# Tuning a helical minibinder against a Kurthia DUF2508 protein

The starting design is a 90-residue helical minibinder aimed at a DUF2508 domain-containing protein from Kurthia.

Target sequence, possibly one domain of the protein: MLEKFKVEDAQKAQWLYDSAEDTLAEIQTFLKAGHYAAAEIATEELHDNINQIRMLSKAKKDHDRLVRLAKSLKDKNIQAEVISCTSTHSI

Starting design: NRSGLTGEERRREEENRFNLKMLDSQARILKALVDEGASGELLRPIKNSLRRLFEDYLEKNADRPFSREERRVFAKTIAVLKEASEILAQ

The two are predicted to dock like this:
């Protein structure tokens, strides 16, 4: 769970996951009892929960991509500073 | 936590949004079950869960006025809880 979501999103992701599991069980119950309209509404809720989980996971992936980009730029800046400092001394 | 005040407000707002959406969905589910003539054995736990969710939402937010959207969901919830209770009282 934590590795898939940002730390600040972990509690919300847990709420969404637990709600999704409950909703899935409700859908099964309603189908078994022949209550297809109730099952359809519960399916909408499940879809919304899963979509929100997906968006939180995407936010984590986007965040990690930005962190990797920033590290790459920082490493290039550190390398550029070393080259600049070396060039100044050799002049 | 450096964002304690902002983080707490954001968390509360997210919690309210999530719970209001769940309240609306559960009210719609109960209404569908009522309209379909679902058994009292199925209606009762769903009605009780909806009532508890509604009461918890009101209690947690008793310190402020409610939005038009909240009032609309509340009206729907009250109506379906009353309807289900009338059926279960038979």
């Amino acid at each position: 769970m934590l590795e898939k979501f940002k730390v600040e999103d972990a509690q919300k992701a847990q709420w969404l996951y637990d709600s999704a599991e409950d909703t899935l069980a409700e859908i099964q119950t309603f189908l078994k009892a022949g209550h297809y309209a109730a099952a359809e509404i519960a399916t909408e809720e499940l879809h919304d929960n899963i979509n929100q989980i997906r968006m939180l996971s995407k936010a984590k992936k986007d965040h990690d991509r930005l962190v990797r980009l920033a590290k790459s730029l920082k490493d290039k800046n550190i390398q550029a500073e070393v080259i600049s400092c070396t060039s100044t001394h050799s002049i | 936590n450096r964002s304690g005040l902002t983080g707490e407000e954001r968390r509360r707002e997210e919690e309210n949004r999530f719970n209001l959406k769940m309240l609306d969905s559960q009210a719609r589910i109960l209404k569908a079950l009522v309209d379909e003539g679902a058994s009292g054995e199925l209606l009762r736990p769903i009605k009780n869960s909806l009532r508890r969710l509604f009461e918890d939402y009101l209690e947690k937010n008793a310190d402020r006025p409610f939005s038009r959207e909240e009032r609309r969901v509340f009206a729907k919830t009250i109506a379906v809880l009353k309807e289900a209770s009338e059926i279960l009282a038979q």

The binder lays its first helix along a mostly helical surface. Its Ile29, Ala32 and Leu33 cover a hydrophobic patch formed by target Phe30, Ala37, Ala38, Ile41 and Ala42, while its second helix also reaches Phe30. Nearby, binder Lys21 and Arg28 pair with target Asp48 and Glu44.

Nothing here is measured in a lab: both the structures and the effects of edits are computed. Each design is built from and compared with the best so far, called the template.

## The first helix and the adjoining loop

The first design combines R28N, I29W and E36T. Binder Arg28 lies against target Ile41 and pairs with Glu44; binder Ile29 touches target Phe30, Ile41 and Ala42; binder Glu36 hydrogen-bonds to target His35 and the Ala37 backbone. The modelled interface deteriorates sharply, leaving no reliable pose. Crowding by tryptophan or lost polar contacts could be responsible.

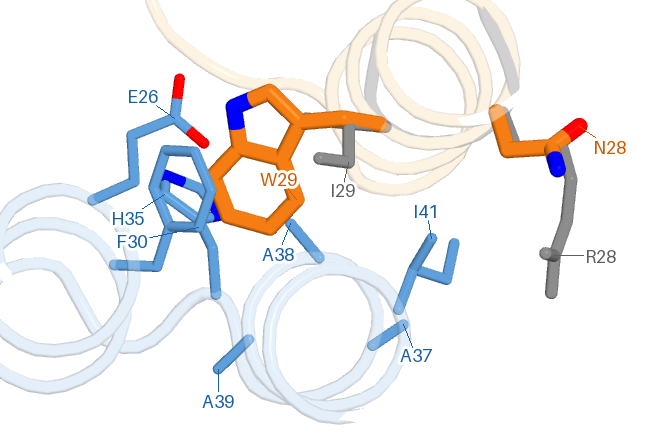
I29W and R28N overlaid on the template's pose near target Phe30 and Ile41, with old side chains gray, new ones orange and target residues blue. Here and below, any dashes link polar atoms that lie close in one sampled model; only those that persist from model to model count as bonds in the text.

S25L replaces a binder serine resting against target Glu45. Predicted affinity is higher, and this becomes the template. Leucine reaches both target Glu44 and Glu45, probably covering the nonpolar stems of these acidic side chains. It also favors a helix more than serine does.

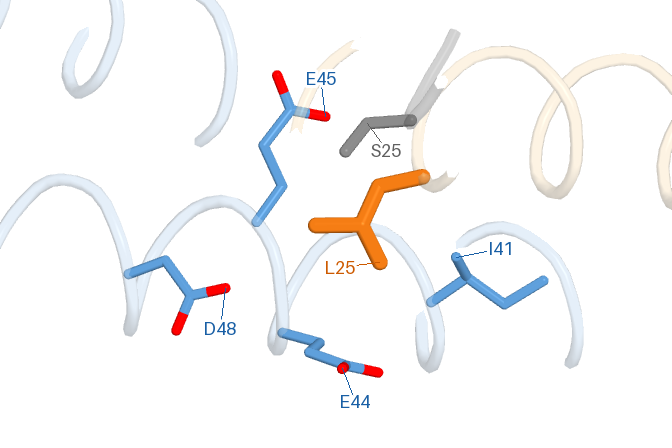
S25L beside target Ile41, Glu44, Glu45 and Asp48.

A32Y changes the binder alanine that sits against target Ala37 and Ala38. By the model, this design is far less likely to bind, and its placement is uncertain. Facing alanines let helices approach closely, so a tyrosine ring probably cannot fit.

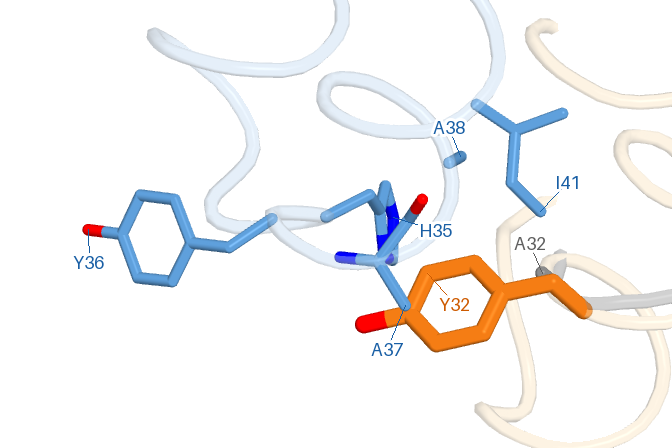
A32Y overlaid on the template's pose near target Ala37 and Ala38.

A38L alters a binder loop residue that touches target His35. The predicted effect is strongly negative, with no dependable pose. Leucine may crowd the histidine or disturb the loop.

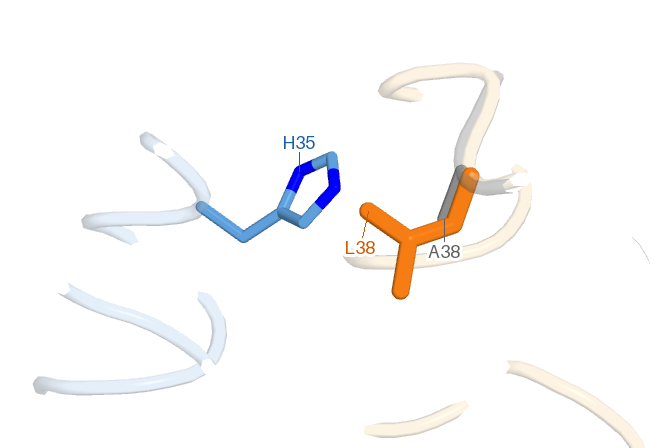
A38L overlaid on the template's pose beside target His35.

Next come K21H, Q26M and R28V. Binder Lys21 and Arg28 form salt bridges with target Asp48 and Glu44, and binder Gln26 hydrogen-bonds to target Glu45. Predicted affinity is much lower, and the model cannot settle on an arrangement. Removing two positive charges and a hydrogen-bond donor plausibly suits this acidic surface poorly.

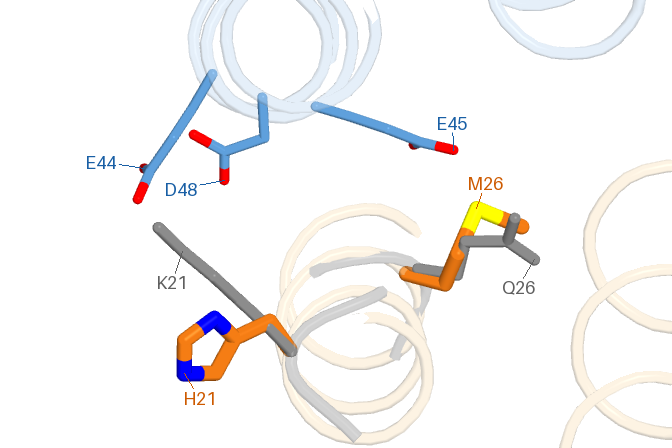
K21H and Q26M overlaid on the template's pose near target Glu44, Glu45 and Asp48.

Another design carries F18L, I29Y and L42M. In the template, binder Phe18 touches target Leu16, Asp48 and Gln52, while binder Ile29 and Leu42 both meet target Phe30. The modelled interface deteriorates greatly, and no pose is trustworthy. Tyrosine may overfill the hydrophobic patch, though the other edits could contribute.

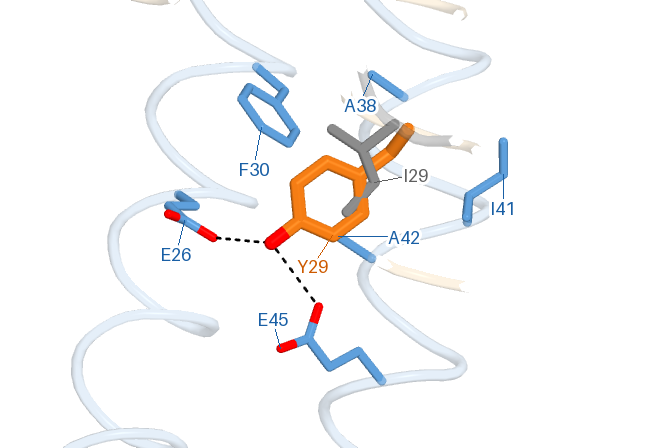
I29Y near target Phe30, Ile41 and Ala42.

R28N, I29V and A32F together alter the binder residues covering target Ile41 and its neighbors. The design is much less likely to bind, by the model, which finds no convincing placement. A ring at binder position 32 is a reasonable suspect, given the tyrosine result, but it is not isolated here.

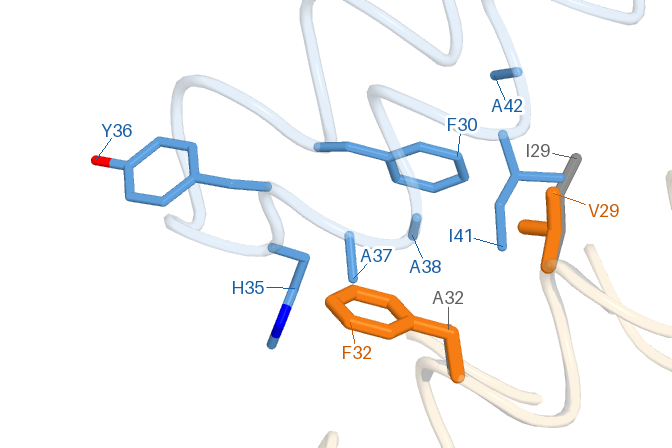
I29V and A32F overlaid on the template's pose near target Phe30, Ala37, Ala38 and Ile41.

## The second helix and outlying positions

S49K changes a serine on the binder's second helix that has no stable target contact. Predicted affinity is much higher, and the edit joins the template. Lys49 forms salt bridges with target Asp22, Glu26 and Glu45, suggesting that its long, positive side chain satisfies an acidic cluster beyond serine's reach. Binder Ile46 also gains contact with target Glu26, while binder Gln26 loses its hydrogen bond to target Glu45.

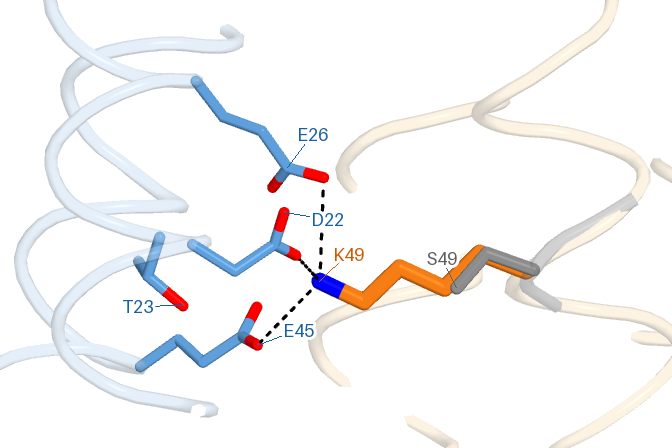
S49K among target Asp22, Thr23, Glu26 and Glu45.

E13Y edits a first-helix position with no lasting hold on the target. The predicted effect is neutral, so the template stays. Tyrosine finds no partner either.

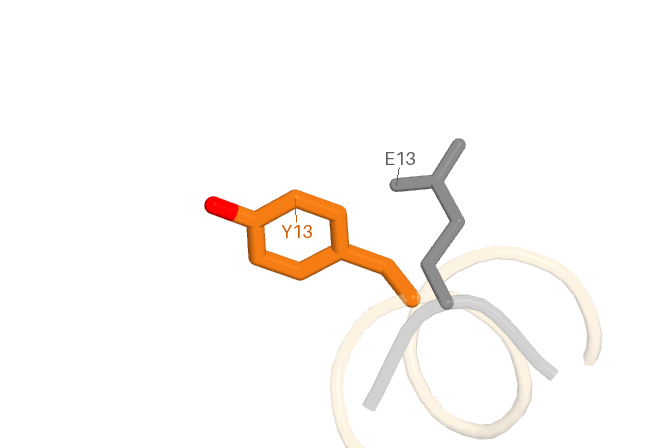
E13Y, with no target residue close enough to draw.

R71L replaces an arginine on the binder's third helix, also out of contact. Predicted affinity is lower. Leucine makes no steady contact, and binder Phe18 stops touching target Asn49. The contacts do not clearly explain the decline.

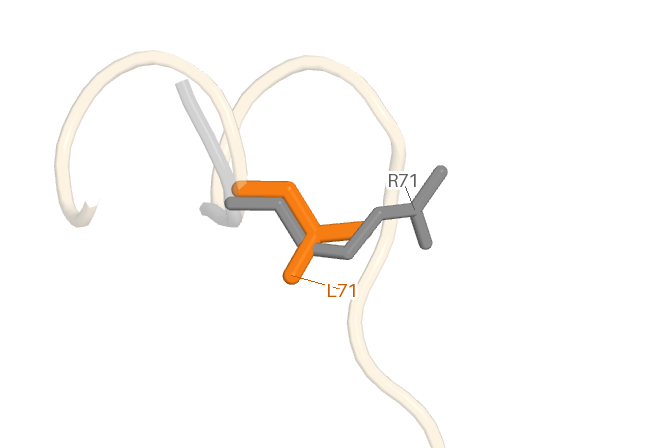
R71L, with no target residue in range.

E41A removes a second-helix charge that has no regular partner on the target. The modelled interface is essentially unchanged, and the edit is not kept. Alanine likewise stays clear of the target.

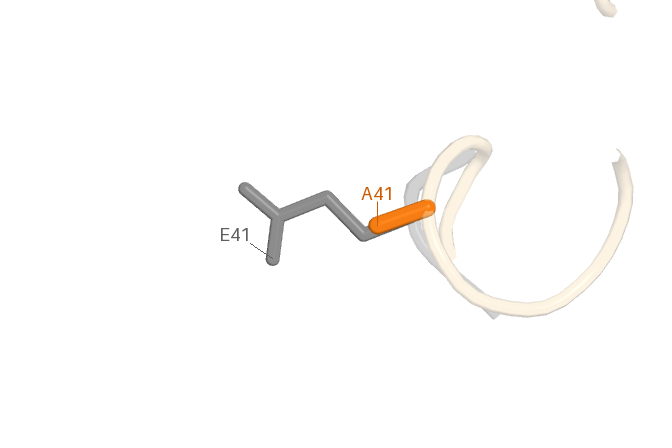
E41A, with no target residue nearby.

## Along the target's acidic face

R11L, F18I and L25M come together. Binder Arg11 has no steady contact, binder Phe18 touches target Leu16, Asp48, Asn49 and Gln52, and binder Leu25 covers target Glu44 and Glu45. The predicted effect is negative. Methionine preserves the leucine's contacts, but isoleucine reaches only Gln52. Among other shifts, binder Lys49 loses target Glu45. Giving up the broad aromatic ring is a plausible cause.

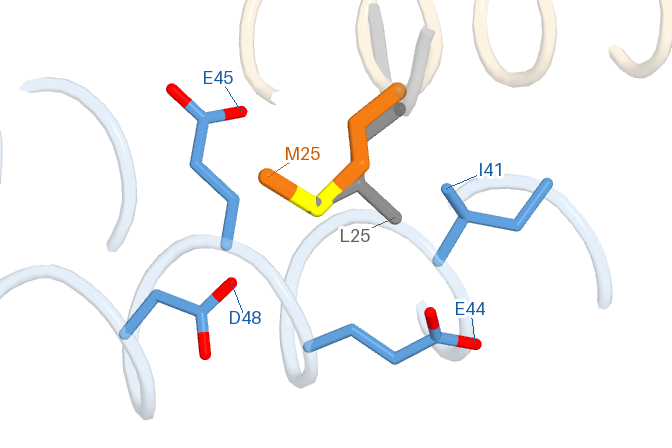
L25M beside target Ile41, Glu44, Glu45 and Asp48.

The next design has Q26K, R28L and E36I. Binder Gln26 now only grazes target Glu45, binder Arg28 pairs with target Glu44, and binder Glu36 hydrogen-bonds to target His35. By the model, it is far less likely to bind, and no pose is reliable. Neither new hydrophobic side chain can keep the polar bond it replaces, which may explain the loss.

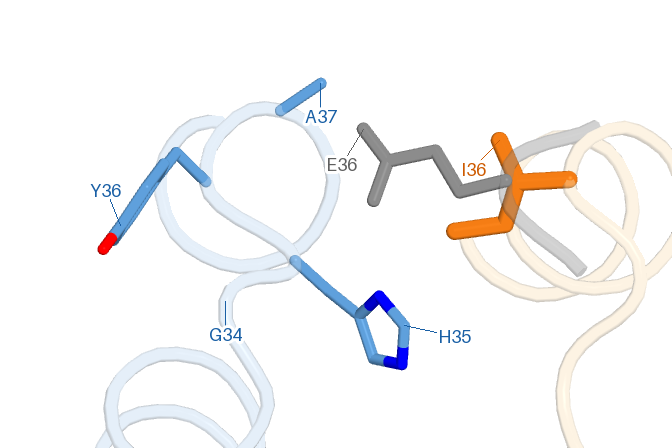
E36I near target Gly34, His35, Tyr36 and Ala37.

R28V alone shortens the binder residue that touches target Ile41 and pairs with Glu44. The modelled interface deteriorates. Valine still meets Ile41, but the salt bridge disappears and binder Ala32 loses target Ala37. Arginine's length and charge probably both help, and valine is also less comfortable in a helix.

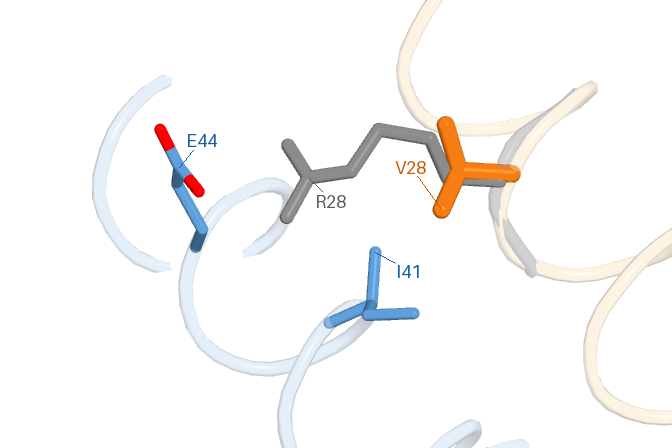
R28V beside target Ile41 and Glu44.

## The hydrophobic patch and its charged border

R11Y, M22I and I29F change the binder's unpartnered Arg11, its Met22 against target Asp48, and its Ile29 in the hydrophobic patch. Predicted affinity is far lower, with no clear placement. Every aromatic tried at binder position 29 accompanies a large decline, suggesting limited room, although each comes with other edits.

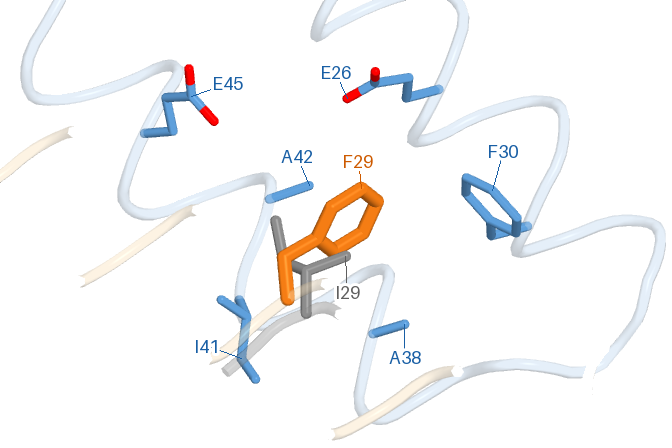
I29F near target Phe30, Ile41 and Ala42.

R2T, E15D and Q26K follow. Binder Arg2 and Glu15 have no steady contacts in this template, and binder Gln26 just brushes target Glu45. The modelled interface improves, and all three edits enter the template. Binder Asp15 pairs with target Lys12, binder Lys26 pairs with target Glu26 and Glu45, and binder Thr2 stays free. Meanwhile, binder Lys49 releases target Glu45 and binder Leu42 leaves target Phe30. Better charge matching may explain the gain, but no single edit can claim it. The earlier decline with Q26K now seems more likely due to its companions.

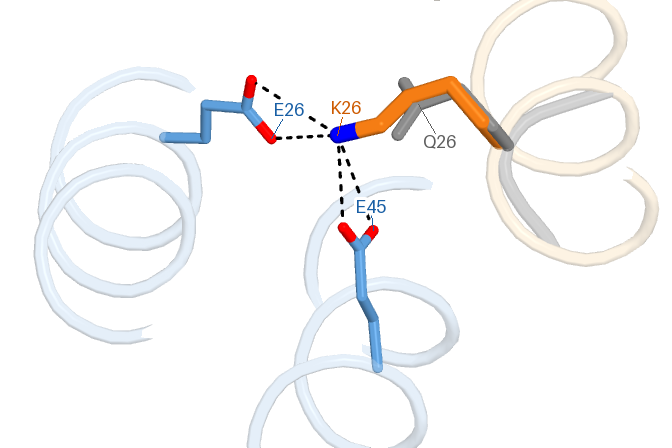
Q26K beside target Glu26 and Glu45.

I29N, E36I and I46E affect binder Ile29 in the patch, binder Glu36 at target His35, and binder Ile46 against target Glu26 and Phe30. The predicted effect is strongly negative, and the pose is unresolved. Polar groups probably cover Phe30 poorly, and the new glutamate may repel target Glu26.

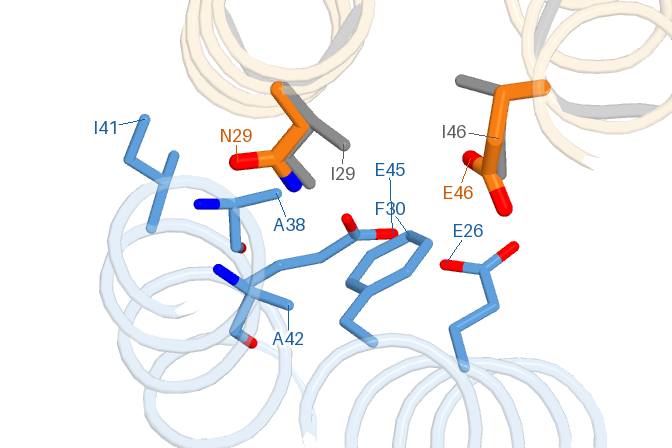
I29N and I46E overlaid on the template's pose near target Glu26, Phe30 and Ile41.

K26N replaces the binder lysine bridging target Glu26 and Glu45. Predicted affinity is about the same, so the template keeps lysine. Asparagine hydrogen-bonds to Glu45, and binder Lys49 regains its salt bridge there. This apparent compensation suggests that binder position 26 need not be charged.

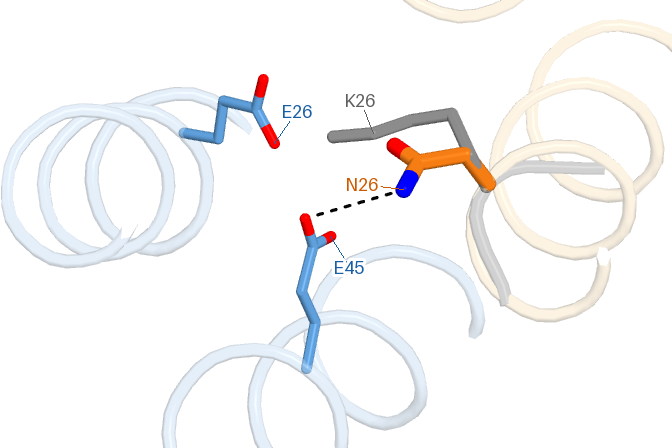
K26N beside target Glu26 and Glu45.

S3E, I29A and R72A change two binder residues without steady contacts, plus the isoleucine touching target Phe30, Ile41 and Ala42. By the model, the design is about as likely to bind, and the template stands. Binder Ala29 retains only Ile41, and binder Arg28 loses its salt bridge. However, binder Leu25 now reaches target Ile41 and binder Leu42 returns to target Phe30, perhaps making up the difference.

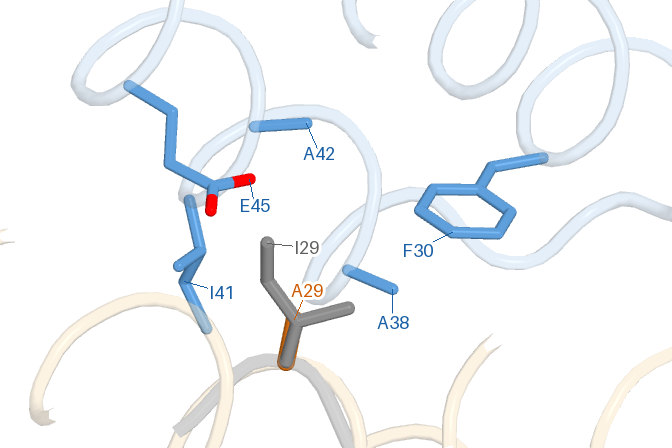
I29A near target Phe30, Ala38, Ile41 and Ala42.

## What this target wants from a binder

The best design carries R2T, E15D, S25L, Q26K and S49K. Its predicted affinity is far higher than the starting design's, and its interface is modelled with confidence.

Final design: NTSGLTGEERRREEDNRFNLKMLDLKARILKALVDEGASGELLRPIKNKLRRLFEDYLEKNADRPFSREERRVFAKTIAVLKEASEILAQ

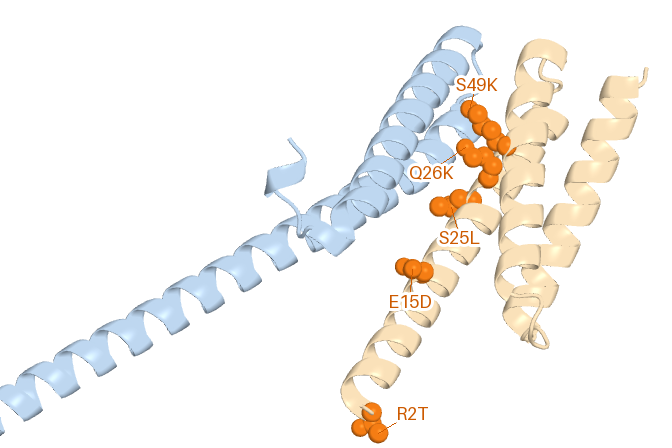
The final complex, with the target pale blue, the binder pale orange and side chains that differ from the start as orange spheres.

The predictions favor a close-fitting hydrophobic center bordered by complementary charges. The clearest gains come from binder Lys49, facing target Asp22 and Glu26, and binder Leu25, lying across target Glu44 and Glu45. Arginine is preferred to valine at binder position 28, while position 26 accepts lysine or asparagine. Binder Asp15, Phe18, Lys21 and Glu36 also look worth keeping, though none is tested alone.

Around target Phe30, Ala37 and Ile41, the model favors nonpolar side chains of modest size: isoleucine or alanine at binder position 29 and alanine at 32, supported by Leu33 and Ile46. It also prefers alanine at binder position 38, beside target His35, and, for unclear reasons, arginine at binder position 71. The predictions argue against bulk at binder positions 32 and 38, and more tentatively against rings at 29, polar groups over the hydrophobic patch, and removing several charged or hydrogen-bonding partners at once.